# Recognition of a clostridial HIT family protein by a minibinder

The target is a HIT family protein from Clostridia.

Target sequence: MNCKYCQKRDYLLENEFAYAKFDTNPTTPGHMLIVPKRHVTDYNYLTEQEKEAMHQLVDMSKDALAGIYNPSDYNLSMNVCEANGQAEHLYFNLIPKYVEAENTNTEIA

Starting binder: GALLRIRVPAELREFPPGPGVEIEVTVSADDKELARLFVKFAFIIEALRLHAERMSPEERRKFYEKARKLLERIEEELRAQQ

Folding the sequences together gives this model.
């Protein structure tokens, strides 16, 4: 089976056990996927090292997104796995949240 | 320390986008300022790659200028570490 998340395509960040990329169909601007390199289908099967690697990329992504989009908060969730005889590659969704009245693109300087 | 690999999409390095040349940067996660700068740079370039068609010319210019300033900061940081 050729899992697209095992292929590590179009990633921005990679550490030893995980990688991160923008979602191509974002819920809000800056929506990131944080993906373990190993094909893992259940959170309980992640090793502690894999969890740590994924959270490192979450933290780095939040720092970069703050400088670019200035979100008010973030939602962190996991994809819903469908166990219909097929295993799905687990990943985190890091979704920025914005306040309607004050959302601006913040300058870097 | 752990190593962080950062992929910078090459389509926009030449402003406007040129032929697809990828740049991949490896930094120690312990070099937090350099890693922080490269990550921000990569994120801005990718945002431009994905959404430039939906940005006004002024918005695109602002993102390009942010990217250039980050590159200057990266060059300064690299010189400071010599």
């Amino acid at each position: 089976m050729n899992c697209k998340y095992c292929q590590k395509r179009d990633y921005l960040l990679e550490n030893e056990f995980a990688y991160a990329k923008f979602d191509t169909n974002p819920t809000t601007p800056g929506h990131m996927l944080i993906v373990p390199k190993r094909h893992v289908t259940d959170y309980n099967y992640l090793t502690e090292q894999e969890k740590e690697a994924m959270h490192q990329l979450v933290d780095m992504s939040k720092d970069a997104l703050a400088g670019i989009y200035n979100p008010s908060d973030y939602n962190l969730s996991m994809n819903v796995c469908e166990a219909n005889g097929q295993a799905e590659h687990l990943y985190f969704n890091l979704i920025p949240k914005y306040v309607e009245a004050e959302n601006t693109n913040t300058e870097i300087a | 320390g752990a190593l962080l690999r950062i992929r910078v999409p090459a389509e926009l390095r030449e402003f406007p986008p040129g032929p697809g040349v990828e740049i991949e940067v490896t930094v120690s996660a312990d070099d937090k300022e350099l890693a922080r700068l490269f990550v921000k740079f990569a994120f801005i370039i990718e945002a431009l790659r994905l959404h430039a068609e939906r940005m006004s010319p002024e918005e695109r210019r602002k993102f390009y200028e942010k990217a250039r300033k980050l590159l200057e900061r990266i060059e300064e940081e690299l010189r400071a570490q010599q």

All structures and effects on binding described here are computed estimates, not measurements.

## The first strand and nearby residues

The first candidate changes binder Leu3 to Met and Ala35 to Leu. Leu3 grazes the target's Glu14 and Asn15, and Ala35 its Met60. If these mutations are made, the binder is predicted to bind worse. Leu35 packs against Met60 while Met3 finds no steady partner, which does not readily explain the loss. The starting design remains the current lead.

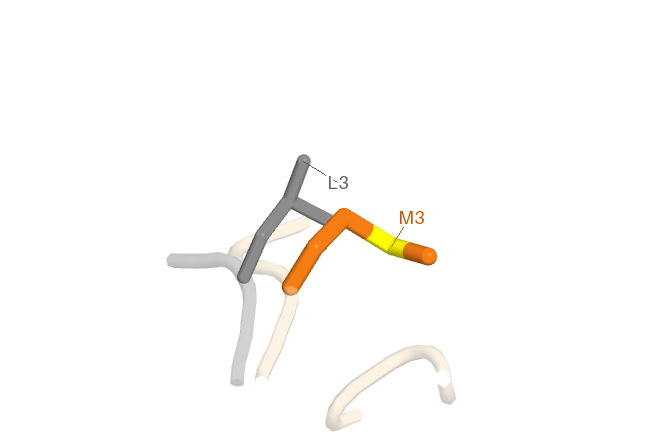
Leu3 to Met, with no target residue close enough to draw; close-ups show old side chains in gray, new ones in orange and target residues in blue. These views use one predicted model apiece and draw its polar contacts as dashes; a bond that most other predictions lack is treated as absent in the text.

In the binder's loops, Pro9 lightly touches target Leu12, and Ala29 target Gln56. If the binder takes on Pro9 to Tyr and Ala29 to Phe, its engagement is expected to be impaired. Tyr9 only brushes Asp10, Phe29 makes no lasting contact, and binder Arg7 loses its packing on Asp10 and its hydrogen bond to the Tyr11 backbone. The rings seem to offer little in return.

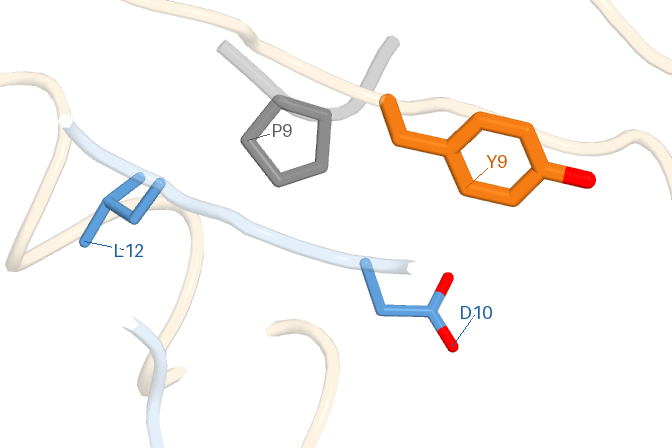
Pro9 to Tyr, with target Asp10 and Leu12.

Binder Leu4 rests on target Met60, Glu24 hydrogen-bonds to Tyr11, and Leu50 lies against Phe22. When Leu4 to Phe, Glu24 to Gln and Leu50 to Val are applied, predicted binding weakens. Phe4 keeps Met60 and adds Gln56, but Gln24 and Val50 disengage, and binder Arg7 stops packing on Tyr11. These losses may outweigh the added contact.

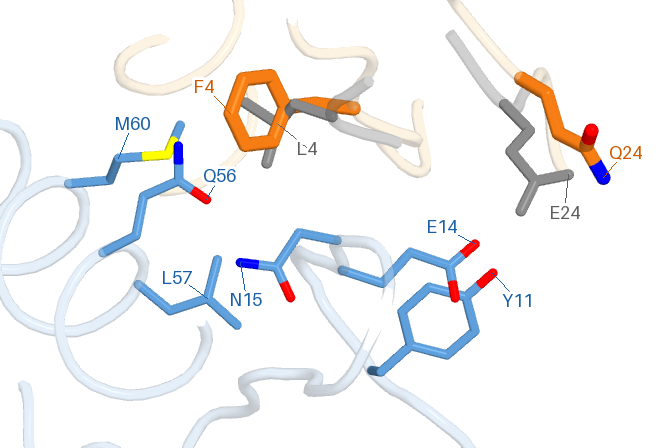
Leu4 to Phe and Glu24 to Gln, with target Tyr11, Glu14, Gln56 and Met60.

## The helical face

The next candidate changes Phe43 to Arg and Lys66 to Gln. Phe43, on the binder's first helix, sits among the target's Leu12, Leu13, Phe22, Met32, Ser61, Ala64, Leu65 and Ile68. Lys66, on the second helix, skims Ile68. This variant is predicted to bind far worse, and no reliable bound arrangement emerges. The likeliest cause is the cost of burying a charge in a hydrophobic pocket, although Gln66 may contribute.

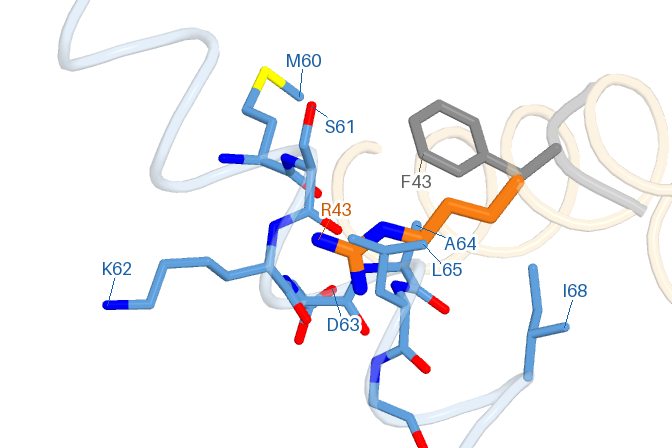
Phe43 to Arg, laid onto the earlier design's pose, with target Ser61, Ala64, Leu65 and Ile68.

Binder Glu46 packs against target Leu12 and Phe22. If Glu46 to Ile is made together with Lys66 to Arg, the binder is expected to bind about equally well. Ile46 keeps both partners, suggesting that the charge is dispensable. Arg66 hydrogen-bonds to the backbone of target Gly67, while binder Ile44 leaves Ile68 and Glu24 loses its bond to Tyr11. The current lead is unchanged.

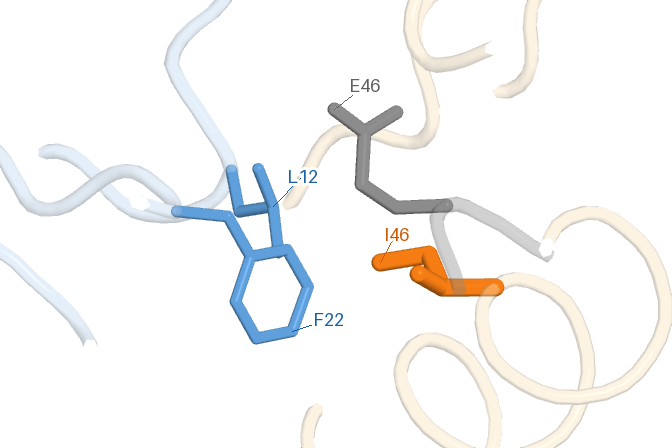
Glu46 to Ile, with target Leu12 and Phe22.

Another candidate combines Leu4 to Ile, Lys66 to Met and Leu70 to Thr. Leu4 contacts target Met60, Lys66 is at the edge of Ile68, and Leu70 has no steady partner. If the binder takes these on, its modelled engagement is greatly enhanced. Ile4 keeps Met60, Thr70 stays free, and Met66 packs onto Ile68, while binder Lys40 shifts from Ala64 to Gly67 and Ile68. Uncharged methionine plausibly suits this nonpolar surface, but no mutation can be credited alone. All three pass into the new current lead.

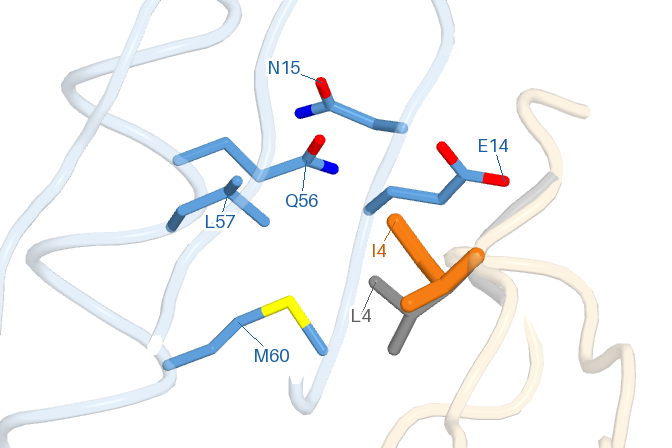
Leu4 to Ile, with target Gln56, Leu57 and Met60.

## Polar side chains at the rim

Binder Arg5 pairs its backbone with target Glu14 and forms a salt bridge to it, close to the like-charged Lys8. Glu46 meets Leu12 and Phe22, and Arg49 grazes Asp10. When Arg5 to His, Glu46 to Asp and Arg49 to Ile are applied, predicted binding weakens sharply. His5 keeps the backbone bond but not the salt bridge, Asp46 retains its partners, and Ile49 has none. Removing positive charge near the target's acidic residues may be responsible.

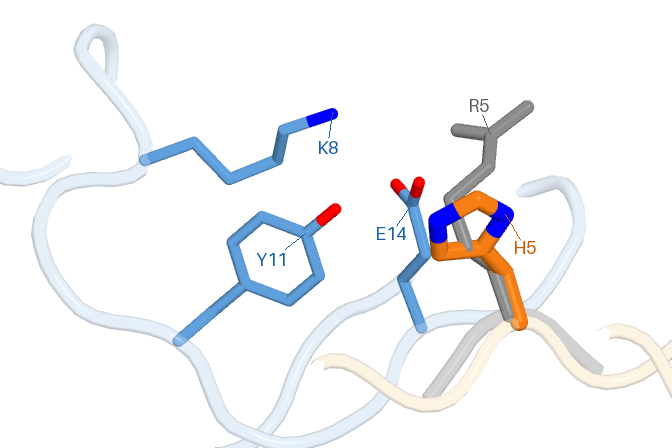
Arg5 to His, with target Lys8, Tyr11 and Glu14.

On the binder's first helix, His51 packs on target Pro26, while Ala52 has no stable contact. The variant with His51 to Asn and Ala52 to Gly is expected to bind about equally well. Neither new residue engages the target, so the Pro26 contact appears expendable. Neither mutation is kept.

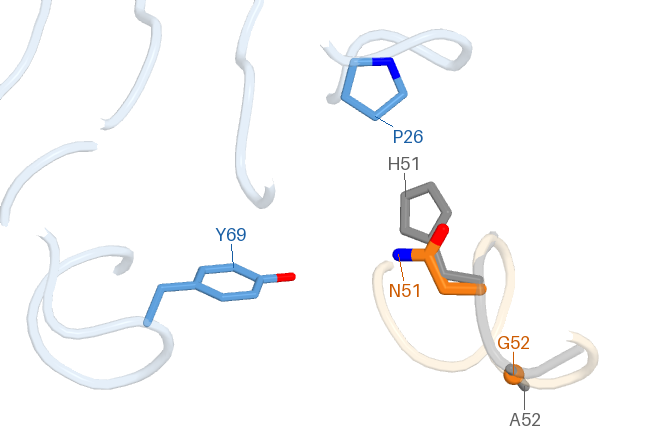
His51 to Asn and Ala52 to Gly, with target Pro26 and Tyr69.

Binder Lys40 lies on target Gly67 and Ile68, Arg49 brushes Asp10, and Phe63 covers Ile68 and Tyr69. If Lys40 to His, Arg49 to Tyr and Phe63 to Tyr are made, the binder is predicted to bind far worse. His40 moves to target Asp63 and Ala64, hydrogen-bonding to the former. Tyr49 is unengaged and Tyr63 loses Tyr69. The new hydrogen bonds may not repay the thinner cover around Ile68, and Arg49 is again missing.

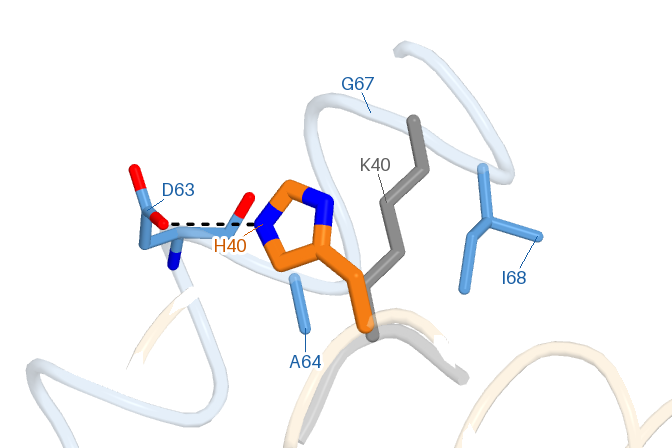
Lys40 to His, with target Asp63, Ala64, Gly67 and Ile68.

## The strand pairing and its flanks

Binder Arg7 packs on target Asp10 and Tyr11 and hydrogen-bonds to the backbones of Tyr11 and Leu12. Pro9 grazes Leu12, and Glu46 meets Leu12 and Phe22. If the binder takes on Arg7 to Phe, Pro9 to Tyr and Glu46 to Asp, its engagement is expected to be preserved. Phe7 keeps the backbone pairing with Leu12, while Tyr9 takes over the Asp10 contact and the bond to Tyr11. Tyr9 thus seems useful when Arg7 vacates that role. Asp46 keeps its partners and looks tolerable. The current lead stands.

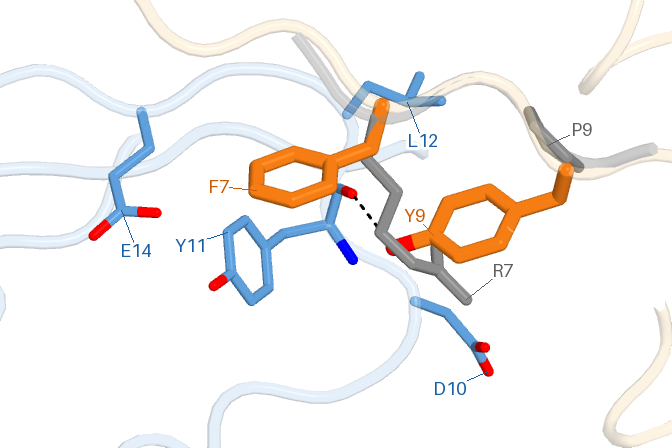
Arg7 to Phe and Pro9 to Tyr, with target Asp10, Tyr11 and Leu12.

Ile6, in the binder's first strand, packs against target Leu13, and Pro9 skims Leu12. When Ile6 to Arg and Pro9 to Lys are applied, predicted binding falls steeply. Arg6 merely brushes Met60 and Lys9 is unengaged. Binder Ile4 also leaves Met60, and Arg5 loses its backbone bond to Glu14. A charge at this nonpolar position probably unseats the strand.

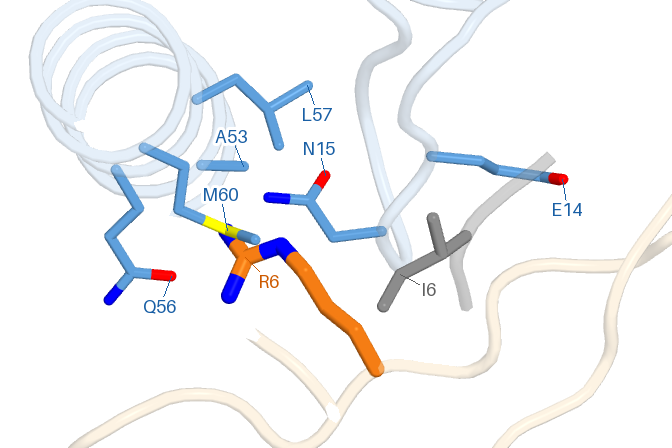
Ile6 to Arg, with the old binder laid onto the new pose, near target Glu14, Leu57 and Met60.

Binder Arg36 lies against target Asp63, and Ala42 just reaches Leu12. The variant with Arg36 to Lys and Ala42 to Gly is predicted to bind worse. Both contacts survive, but binder Arg7 and Glu24 lose their hydrogen bonds to Tyr11. Glycine might loosen the helix, though the local contacts leave the cause unclear.

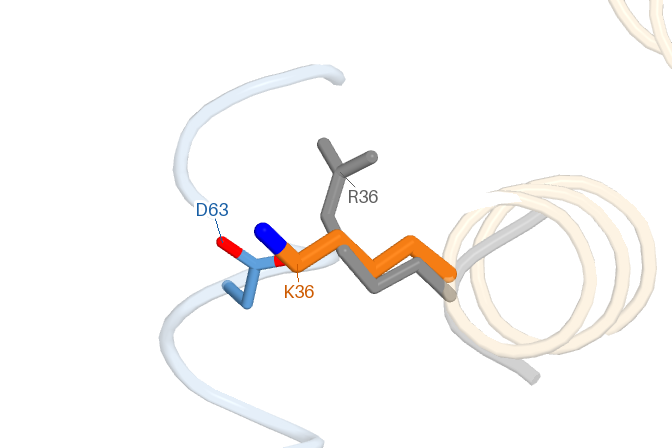
Arg36 to Lys, with target Asp63.

Binder Ile4 rests on target Met60, while Ala52 has no steady partner. If Ile4 to Tyr and Ala52 to Gly are made, the binder is expected to bind better. Tyr4 spreads across the target's Leu13, Asn15, Leu57 and Met60, and binder Pro9 settles onto Leu12, although Phe43 gives up Leu13. Gly52 stays free and belonged to a neutral pair earlier, so the ring's wider reach is the likelier cause. This candidate becomes the current lead, with both mutations.

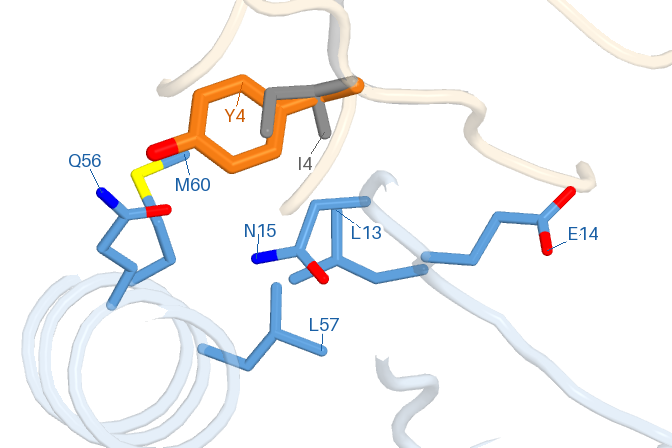
Ile4 to Tyr, with target Leu13, Asn15, Leu57 and Met60.

## Around the central patch

Glu59 and Lys62, on the binder's second helix, make no steady target contact. If the binder takes on Glu59 to Thr and Lys62 to Arg, its modelled engagement is preserved. Thr59 grazes target Glu107, and Arg62 grazes Thr104 and Asn105. Such glancing contacts presumably add little, and the mutations are not kept.

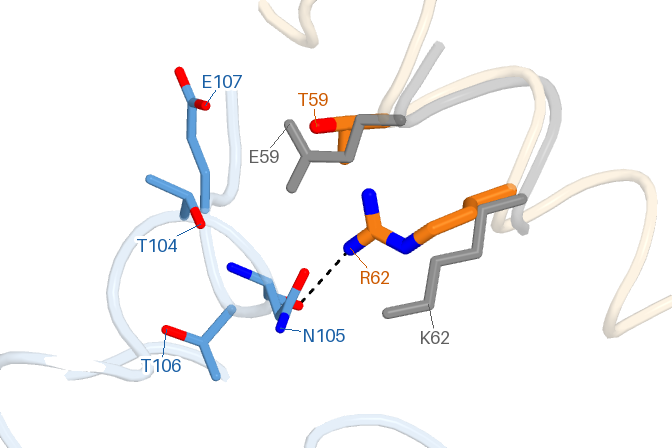
Glu59 to Thr and Lys62 to Arg, with target Thr104, Asn105 and Glu107.

Glu24, on the binder's second strand, hydrogen-bonds to target Tyr11, while Ala29 is now free. When Glu24 to Asp and Ala29 to Leu are applied, predicted binding weakens greatly. Neither new residue engages, and binder Pro9 slips off Leu12. Aspartate is probably too short to reach Tyr11. Yet other candidates lose that bond without a predicted penalty, so bulk at position 29 may also matter.

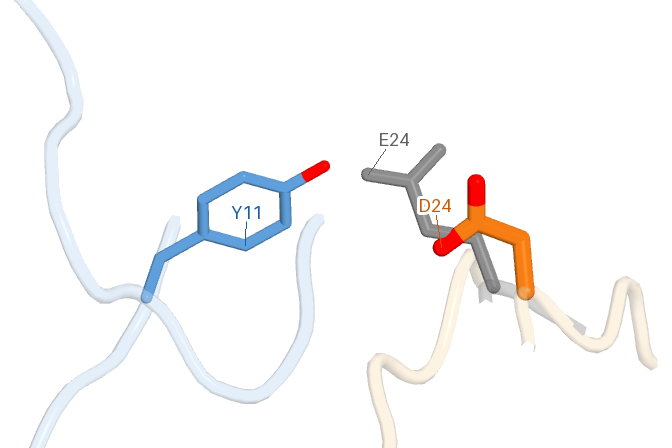
Glu24 to Asp, with target Tyr11.

Binder Arg36 now forms a salt bridge with target Asp63, and Val39 packs on Leu13 and Met60. The variant with Arg36 to Glu and Val39 to His is expected to bind far worse. Glu36 touches Met60 but sits near the like-charged Asp63. His39 trades Met60 for Ser61, which binder Phe43 loses. Charge repulsion and a polar ring crowding the pocket are both plausible causes.

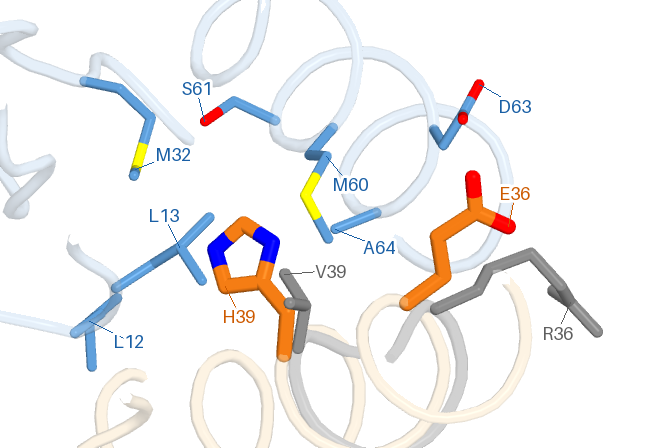
Arg36 to Glu and Val39 to His, with target Leu13, Met60, Ser61 and Asp63.

Another candidate pairs Val39 to Ala, at the contact with target Leu13 and Met60, with Lys62 to Arg, at an unengaged position. If these mutations are made, the binder is predicted to bind equally well. Ala39 keeps only Met60, while Arg62 hydrogen-bonds to the backbone of target Ile68. Small losses and gains may cancel, and the current lead stays.

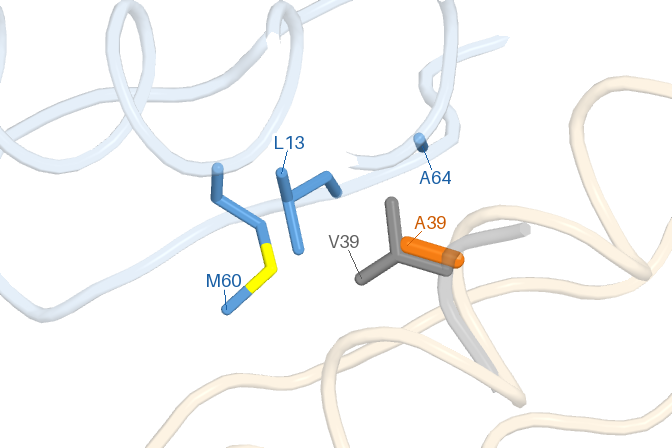
Val39 to Ala, with target Leu13, Met60 and Ala64.

## What the target wants

The best design carries Leu4 to Tyr, Ala52 to Gly, Lys66 to Met and Leu70 to Thr. Its modelled interface is confident, and its predicted binding far exceeds that of the starting design.

Final binder: GALYRIRVPAELREFPPGPGVEIEVTVSADDKELARLFVKFAFIIEALRLHGERMSPEERRKFYEMARKTLERIEEELRAQQ

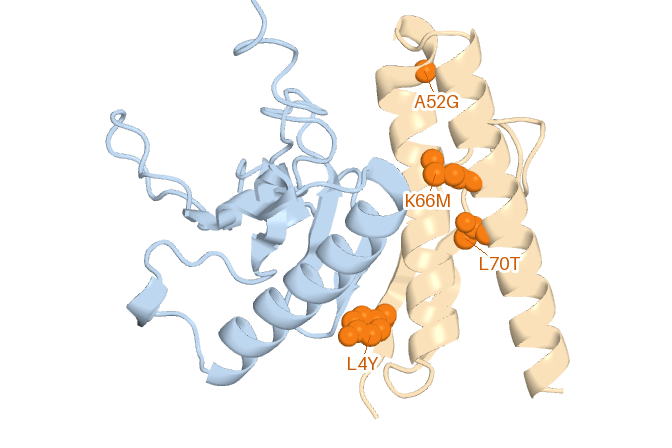
The final complex, with the target pale blue, the binder pale orange and side chains that differ from the start as orange spheres.

The predictions favor a hydrophobic center, with binder Phe43 in the pocket lined by the target's Leu12, Phe22, Met32 and Leu65. They favor tyrosine at binder position 4 over target Leu57 and Met60, nonpolar side chains at 6 and 39, and Ile44, Phe63 and Met66 with Lys40 around target Ile68.

At the rim, they favor backbone pairing with target Leu12 and Glu14, binder Arg5 and Arg36 opposite Glu14 and Asp63, and retention of Glu24 and Arg49. Binder positions 46, 51, 52, 59 and 62 appear tolerant. The changes to avoid are charge at 43 or 6, an acid at 36, and possibly bulk at 29. Because the mutations come in groups, each single-position preference remains an inference.